# Changes to a nanobody against TusB

Target, protein TusB: MLHIVNKSPYERNSLESCLRLAAKGSKVLLIEDAVTAAVRDGAFAAKLGAALQQVEVYALVPDLAARGLKDRVLPGVRLVDYGGFVDLVAESNPVQSWL

Starting nanobody, numbered sequentially along the chain: QVQLVESGGGMVQPGGSLRLSCAASGFTFSPVLMSWVRRAPGKGPEWVSTIYLLYDDTSYADSVKGRFTISRDNAKNTLYLQMNSLKPEDTALYYCTAFTLEPDPGEPGKFLYWGQGTQVTVSS

Predicted complex (target, then binder):
């Protein structure tokens, strides 16, 4: 199952709710402002780091780059470009969006 | 009802050009990105190109960089793929896809939409 989150954890509870409800072995894709959750020195880093024990976390590189965050990503978070994004969505069933 | 309808495929000689079109309609929520994906005979799907619709940010697979150009006409809600310097290896069924963050109310749980594809054949 693929979970997609687009809102910052500092604006909405969407990512926190997603991580609480996601089954072990699920995939979580961070896009838009949600990529800020993956910053290694950010306030959400501990929660995301713990989640990496149970789920695969991906962050969209163009959104990281647009925010100047490419070099600050928490270890264990996987980086995807637009092609990787499309592949993840196309390969996954079901997909759930967390707004 | 969401619809993606591709056109512009056909038979062309190596070195030729084609322009694919994808007419998009019926979206309640605008796509975040649109892509071209191709499937060659006997092979799995291969990502070709993506446009991120808010800023027209584009990306291409290495195999098509410099030869293909993705674009969109916002007024016509139509996606294009200009394909130049075509090679036999480009022969495939080309699909238009669109990703939305919210599913269409008539299709709960669906975030990725596919057209039926348009055939491109490059041969001597």

All structures and binding effects described here were computed, and none was measured.

## CDR3 and its CDR2 neighbours

In step 1, F99M was a setback in predicted binding from the starting design, which remained the parent, the best design so far. Binder Phe99 had rested against target Ile4, Phe85 and Val89. Methionine kept the last two but exchanged Ile4 for Val86, suggesting that a flexible chain filled this hydrophobic patch less well than a ring.

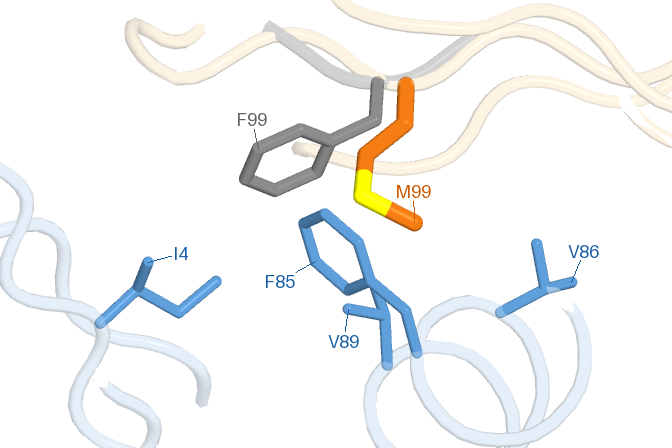
F99M beside target Ile4, Phe85, Val86 and Val89, with the old side chain gray, the new one orange and target residues blue. Throughout, dashed lines are the polar contacts of just the one model drawn; the text follows the consensus of the predictions, so the two can differ.

In step 2, S59V+F111R greatly weakened the predicted association relative to the parent. Binder Ser59 had touched target Tyr82, and binder Phe111 had lain along target Val95, Gln96 and Ser97. The variant could not be placed reliably, leaving its contacts and each change's share of the loss unknown.

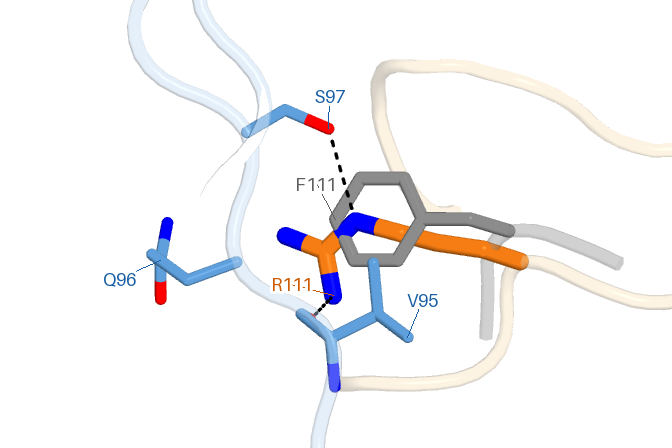
F111R with target Val95, Gln96 and Ser97.

Step 3, L101W+F111L, produced much weaker modelled binding. Binder Leu101 had contacted target Asn6 and Leu99 and made a backbone hydrogen bond to target Ser97. Tryptophan may have been too bulky there, but the ring of binder Phe111 was also removed, and no trustworthy pose emerged to check the idea.

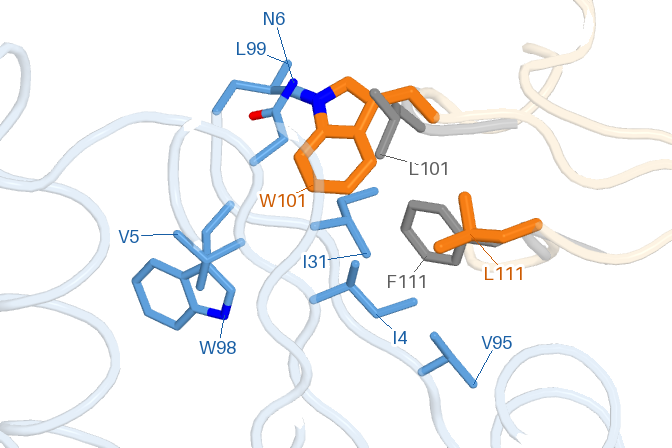
L101W+F111L with target Ile4, Val5, Asn6, Ile31, Val95, Trp98 and Leu99.

For step 4, D57Q+F99Y+F111D, the computed effect on binding was a large decrease. Binder Asp57 had hydrogen-bonded to target Tyr82, while both phenylalanines had met partly or wholly nonpolar surfaces. Burying a hydroxyl or a charge could have been costly, although the variant's placement was too uncertain to tell.

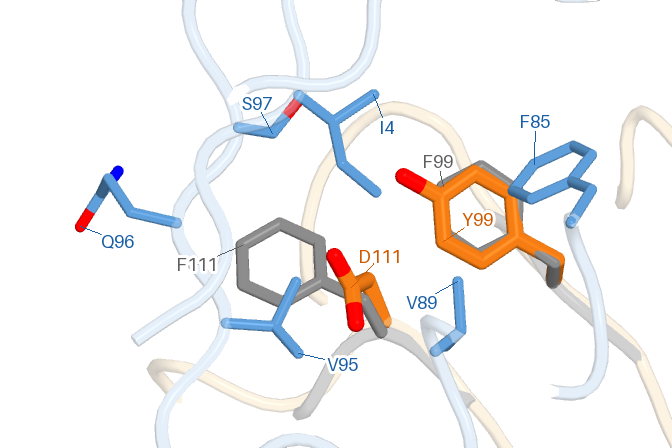
F99Y+F111D laid onto the parent's pose, with target Ile4, Phe85, Val89, Val95, Gln96 and Ser97.

## Around target Tyr82

Step 5, Y52R+E102I+L112F, was a predicted upgrade to binding and became the parent. Binder Tyr52 had hydrogen-bonded to target Glu32. Arginine formed salt bridges with both Glu32 and Asp63 of the target, and hydrogen-bonded to target Tyr82 while still lying against it.

Binder Ile102 kept the contact with target Leu99, and binder Phe112 added target Val86 to Val89 and Ala90. A positive charge between two acids and a larger hydrophobe on the helix both made chemical sense, but no change was tested alone.

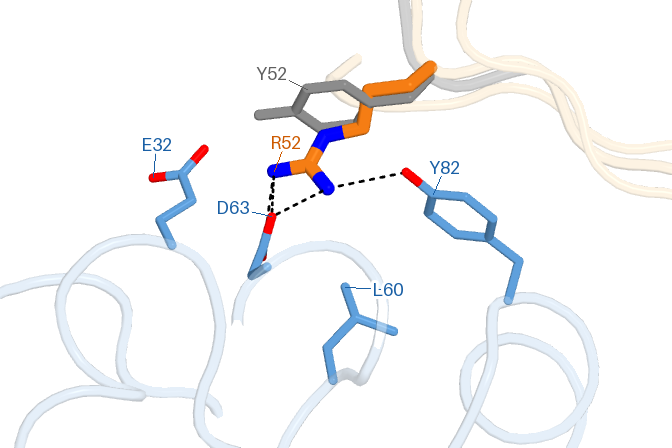
Y52R with target Glu32, Leu60, Asp63 and Tyr82.

In step 6, L33V+T50S+I102V fell behind the parent in predicted binding. Binder Val33 still reached target Tyr82 and Phe85, and binder Ser50 still met Tyr82, but binder Val102 only grazed target Leu99. Each change removed a carbon, so looser packing was a plausible cause.

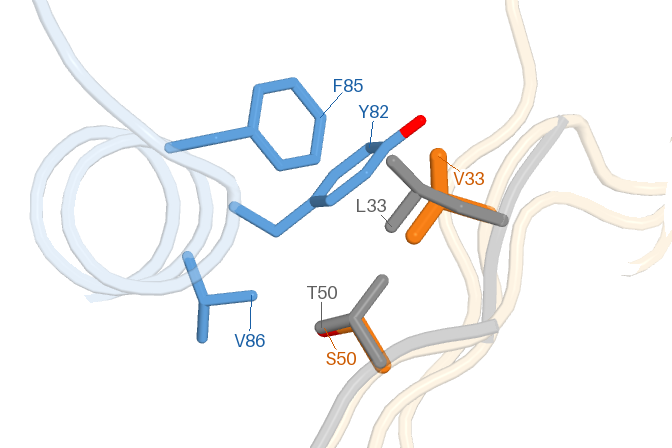
L33V+T50S with target Tyr82, Phe85 and Val86.

## The target's C-terminal stretch and acidic patch

In step 7, S30R+F111P strengthened the predicted association, and both changes were carried forward. Binder position 30 had no lasting target contact before or after. Binder Pro111 retained target Val95 but gave up Gln96 and Ser97. The contacts did not explain the gain; proline may have stiffened the loop, or arginine may have helped through longer-range attraction.

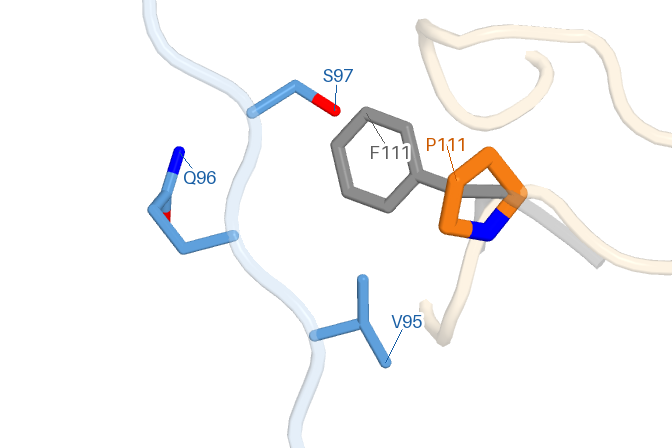
F111P with target Val95, Gln96 and Ser97.

Step 8, L101D+K110Q, gave weaker modelled binding. Binder Asp101 traded leucine's contacts with target Asn6, Ser97 and Leu99 for a salt bridge to target Lys7. Binder Lys110 had hydrogen-bonded to the backbone of target Val89, Ala90 and Ser92 and leaned on Val95, whereas glutamine merely brushed Val95. The pose shifted, and binder Arg52 lost its bridge to target Glu32. The new ion pair apparently did not repay these losses.

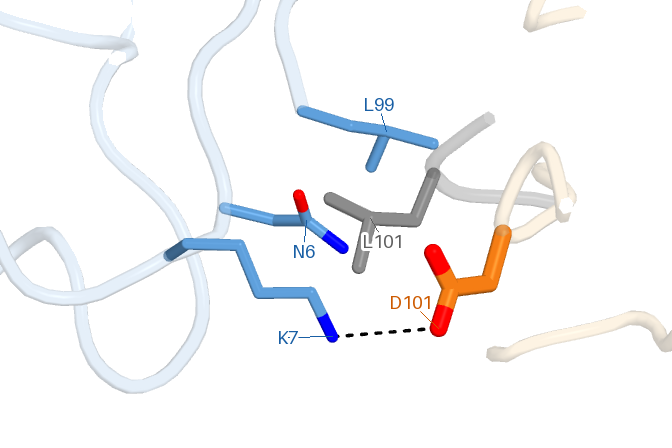
L101D with target Asn6, Lys7 and Leu99, the parent laid onto the new pose.

For step 9, T50I+D57G+L101S, computed binding dropped sharply. Binder Ile50 still touched target Tyr82, but Gly57 lost the hydrogen bond to it. Binder Ser101 preserved the backbone bond to target Ser97 without any of leucine's packing. Either loss, or the extra bulk at position 50, could have contributed.

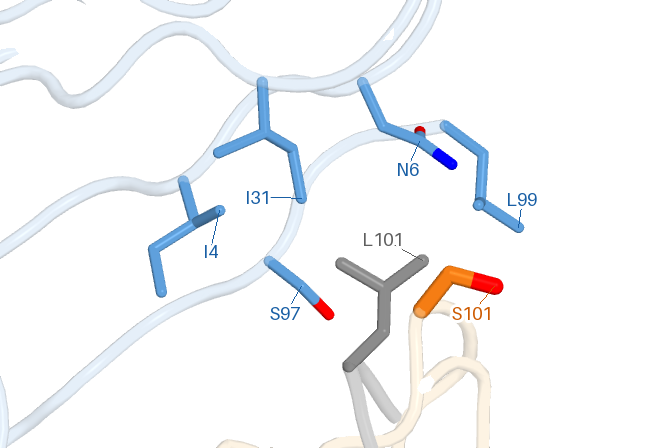
L101S with target Ile4, Asn6, Ile31, Ser97 and Leu99.

Step 10, T100A, amounted to a large downgrade in predicted binding. Neither residue at binder position 100 touched the target consistently, and neighbouring Leu101 even gained target Ile31, so the contacts offered no explanation. Threonine may have supported the shape of CDR3.

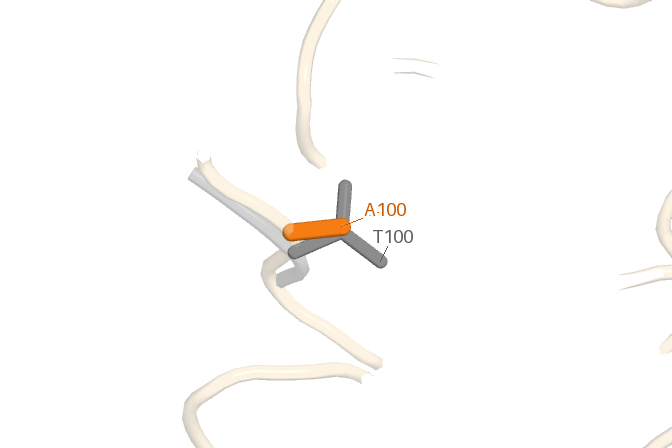
T100A, with no target residue close enough to be drawn.

In step 11, R52E+I102V+P111S lost ground to the parent in expected binding. Binder Glu52 stayed against target Tyr82 but lacked arginine's hydrogen bond to it and the bridges to target Glu32 and Asp63. Binder Val102 kept target Leu99, while Ser111 only skimmed target Val95 and Ser97. Charge reversal near two acids was a likely contributor, though it was not isolated.

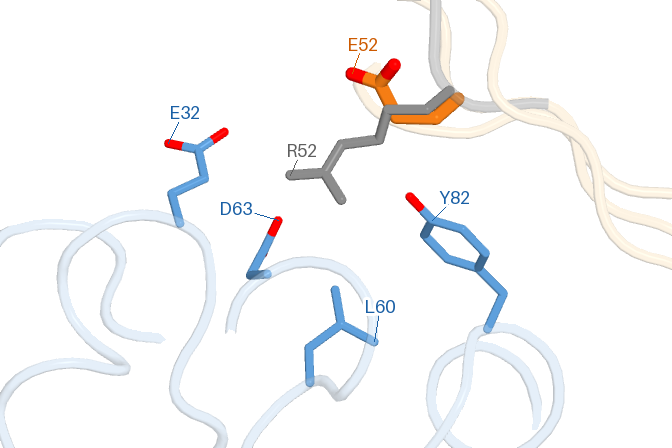
R52E with target Glu32, Leu60, Asp63 and Tyr82.

In step 12, L101D alone weakened the predicted association. In a shifted pose, binder Asp101 bridged to target Lys7, hydrogen-bonded to Asn6 and still touched Leu99. However, it lost the backbone bond to target Ser97 and sat near the like charge of target Glu32. Repulsion and the cost of stripping water from a carboxylate probably outweighed the new bonds.

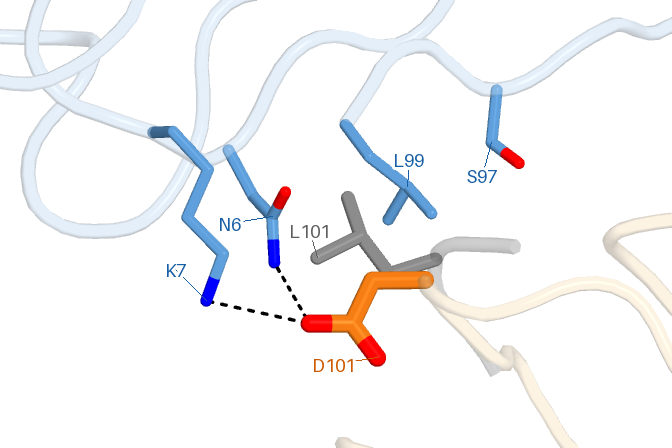
L101D with target Asn6, Lys7, Ser97 and Leu99, the parent laid onto the new pose.

Step 13, R52K+L101D+K110H, produced far weaker modelled binding. Binder Lys52 kept both salt bridges but left target Tyr82, and binder His110 made none of lysine's bonds to the target backbone. Binder Asp101 again paired with target Lys7 and lost Ser97 as the pose moved. The drop exceeded that of L101D alone, suggesting that Arg52, Lys110 or both supplied something their replacements could not.

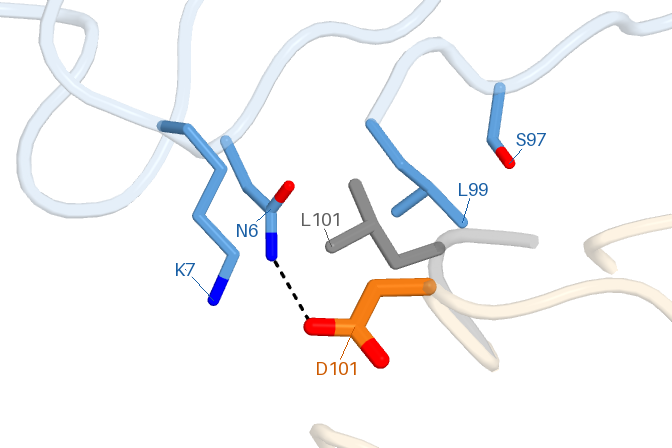
L101D beside target Asn6, Lys7, Ser97 and Leu99, with the parent overlaid on the new pose.

## Target Ile31, Glu32 and the adjacent helix

For step 14, V32Y, the computed effect on binding was an increase, and the variant became the parent. Binder Val32 had scarcely reached target Glu32. Tyrosine lay against target Ile31, Glu32 and Phe85 and hydrogen-bonded to Glu32, apparently suiting a site with both nonpolar surface and an acid. Binder Tyr55 also gained a hydrogen bond to Glu32, while binder Arg52 lost its bridge to that residue.

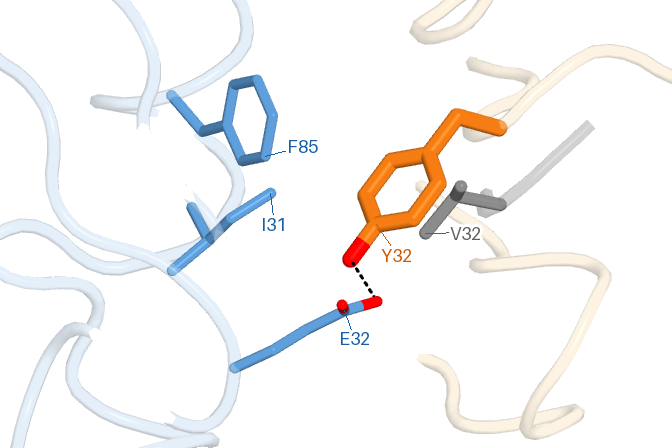
V32Y with target Ile31, Glu32 and Phe85.

In step 15, Y55F was neither a clear gain nor a clear loss in predicted binding, and the parent was kept. Binder Phe55 remained against target Glu32 without the hydrogen bond. That bond evidently added little, perhaps because water could replace it.

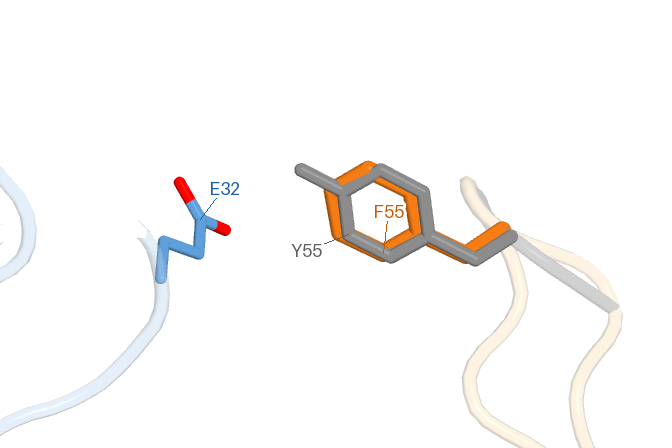
Y55F with target Glu32.

In step 16, L101Q greatly weakened the predicted association. Binder Gln101 retained target Leu99 but lost target Ile31 and the backbone bond to Ser97. Together with the aspartate and serine variants, this suggested that the site disfavored polar side chains, charged or not.

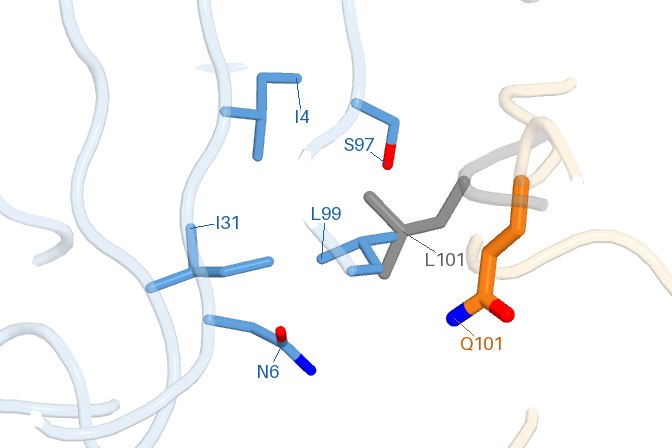
L101Q with target Ile4, Asn6, Ile31, Ser97 and Leu99.

Step 17, Y32F+S35W, yielded much weaker modelled binding. Binder Phe32 touched target Glu32 without a hydrogen bond and no longer reached Ile31 or Phe85. Binder Ser35 had only grazed target Val86, whereas tryptophan pressed against Phe85 and Val86. Binder Phe99 and Phe112 lost target Val89 and Val86, respectively. Crowding by tryptophan and the missing hydroxyl were both possible causes.

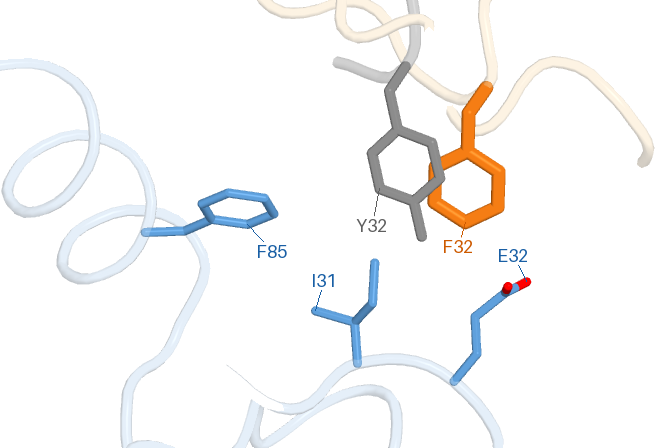
Y32F with target Ile31, Glu32 and Phe85.

Step 18, T50M, was a large downgrade in expected binding. Binder Met50 touched target Tyr82 as threonine had, but binder Leu33 and Asp57 lost their packing against that ring. The longer side chain may have disturbed an already snug site.

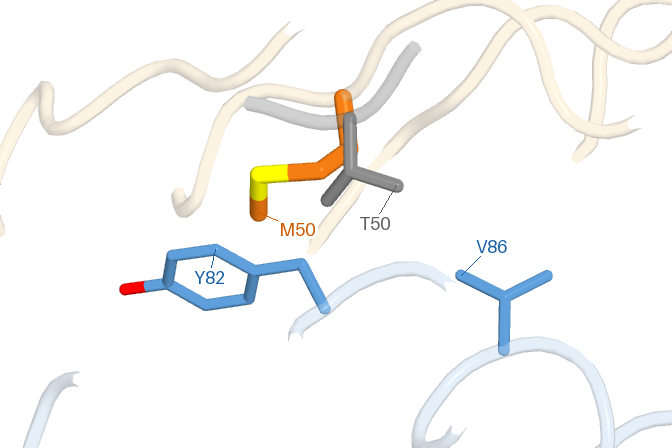
T50M with target Tyr82 and Val86.

## The whole interface

The best design came from step 14 and carried S30R+V32Y+Y52R+E102I+F111P+L112F. Its predicted binding was far better than that of the start, and its interface was modelled with confidence.

Final sequence: QVQLVESGGGMVQPGGSLRLSCAASGFTFRPYLMSWVRRAPGKGPEWVSTIRLLYDDTSYADSVKGRFTISRDNAKNTLYLQMNSLKPEDTALYYCTAFTLIPDPGEPGKPFYWGQGTQVTVSS

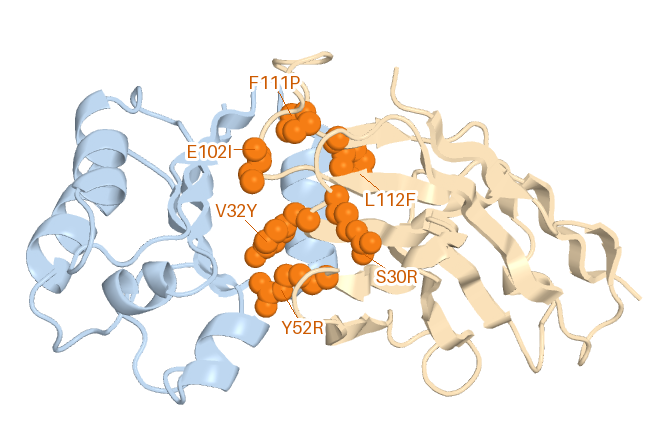
The final complex, with the target pale blue, the binder pale orange and side chains that differ from the start as orange spheres.

The predictions favored hydrophobic cover over the target helix from Tyr82 to Ala90, supplied by binder Leu33, Trp47, Phe99 and Phe112. Around target Tyr82, they favored a compact Thr50 on the binder, with Asp57 and Ser59 retained. Near target Glu32 and Asp63, the preferred binder residues combined packing with polar bonding: tyrosine at 32 and arginine at 52. The hydroxyl of binder Tyr55 appeared dispensable.

Along the target's C-terminal stretch, the predictions favored binder Leu101, with its nonpolar packing and backbone bond to target Ser97, and binder Thr100 despite its lack of steady contact. Binder Ile102, Lys110 and Pro111 belonged to the best design, although none was tested alone. The predictions argued against polar residues at binder position 101, methionine at 50 or 99 and alanine at 100, and, less certainly, against an acid at 52 or a bulky ring at 35.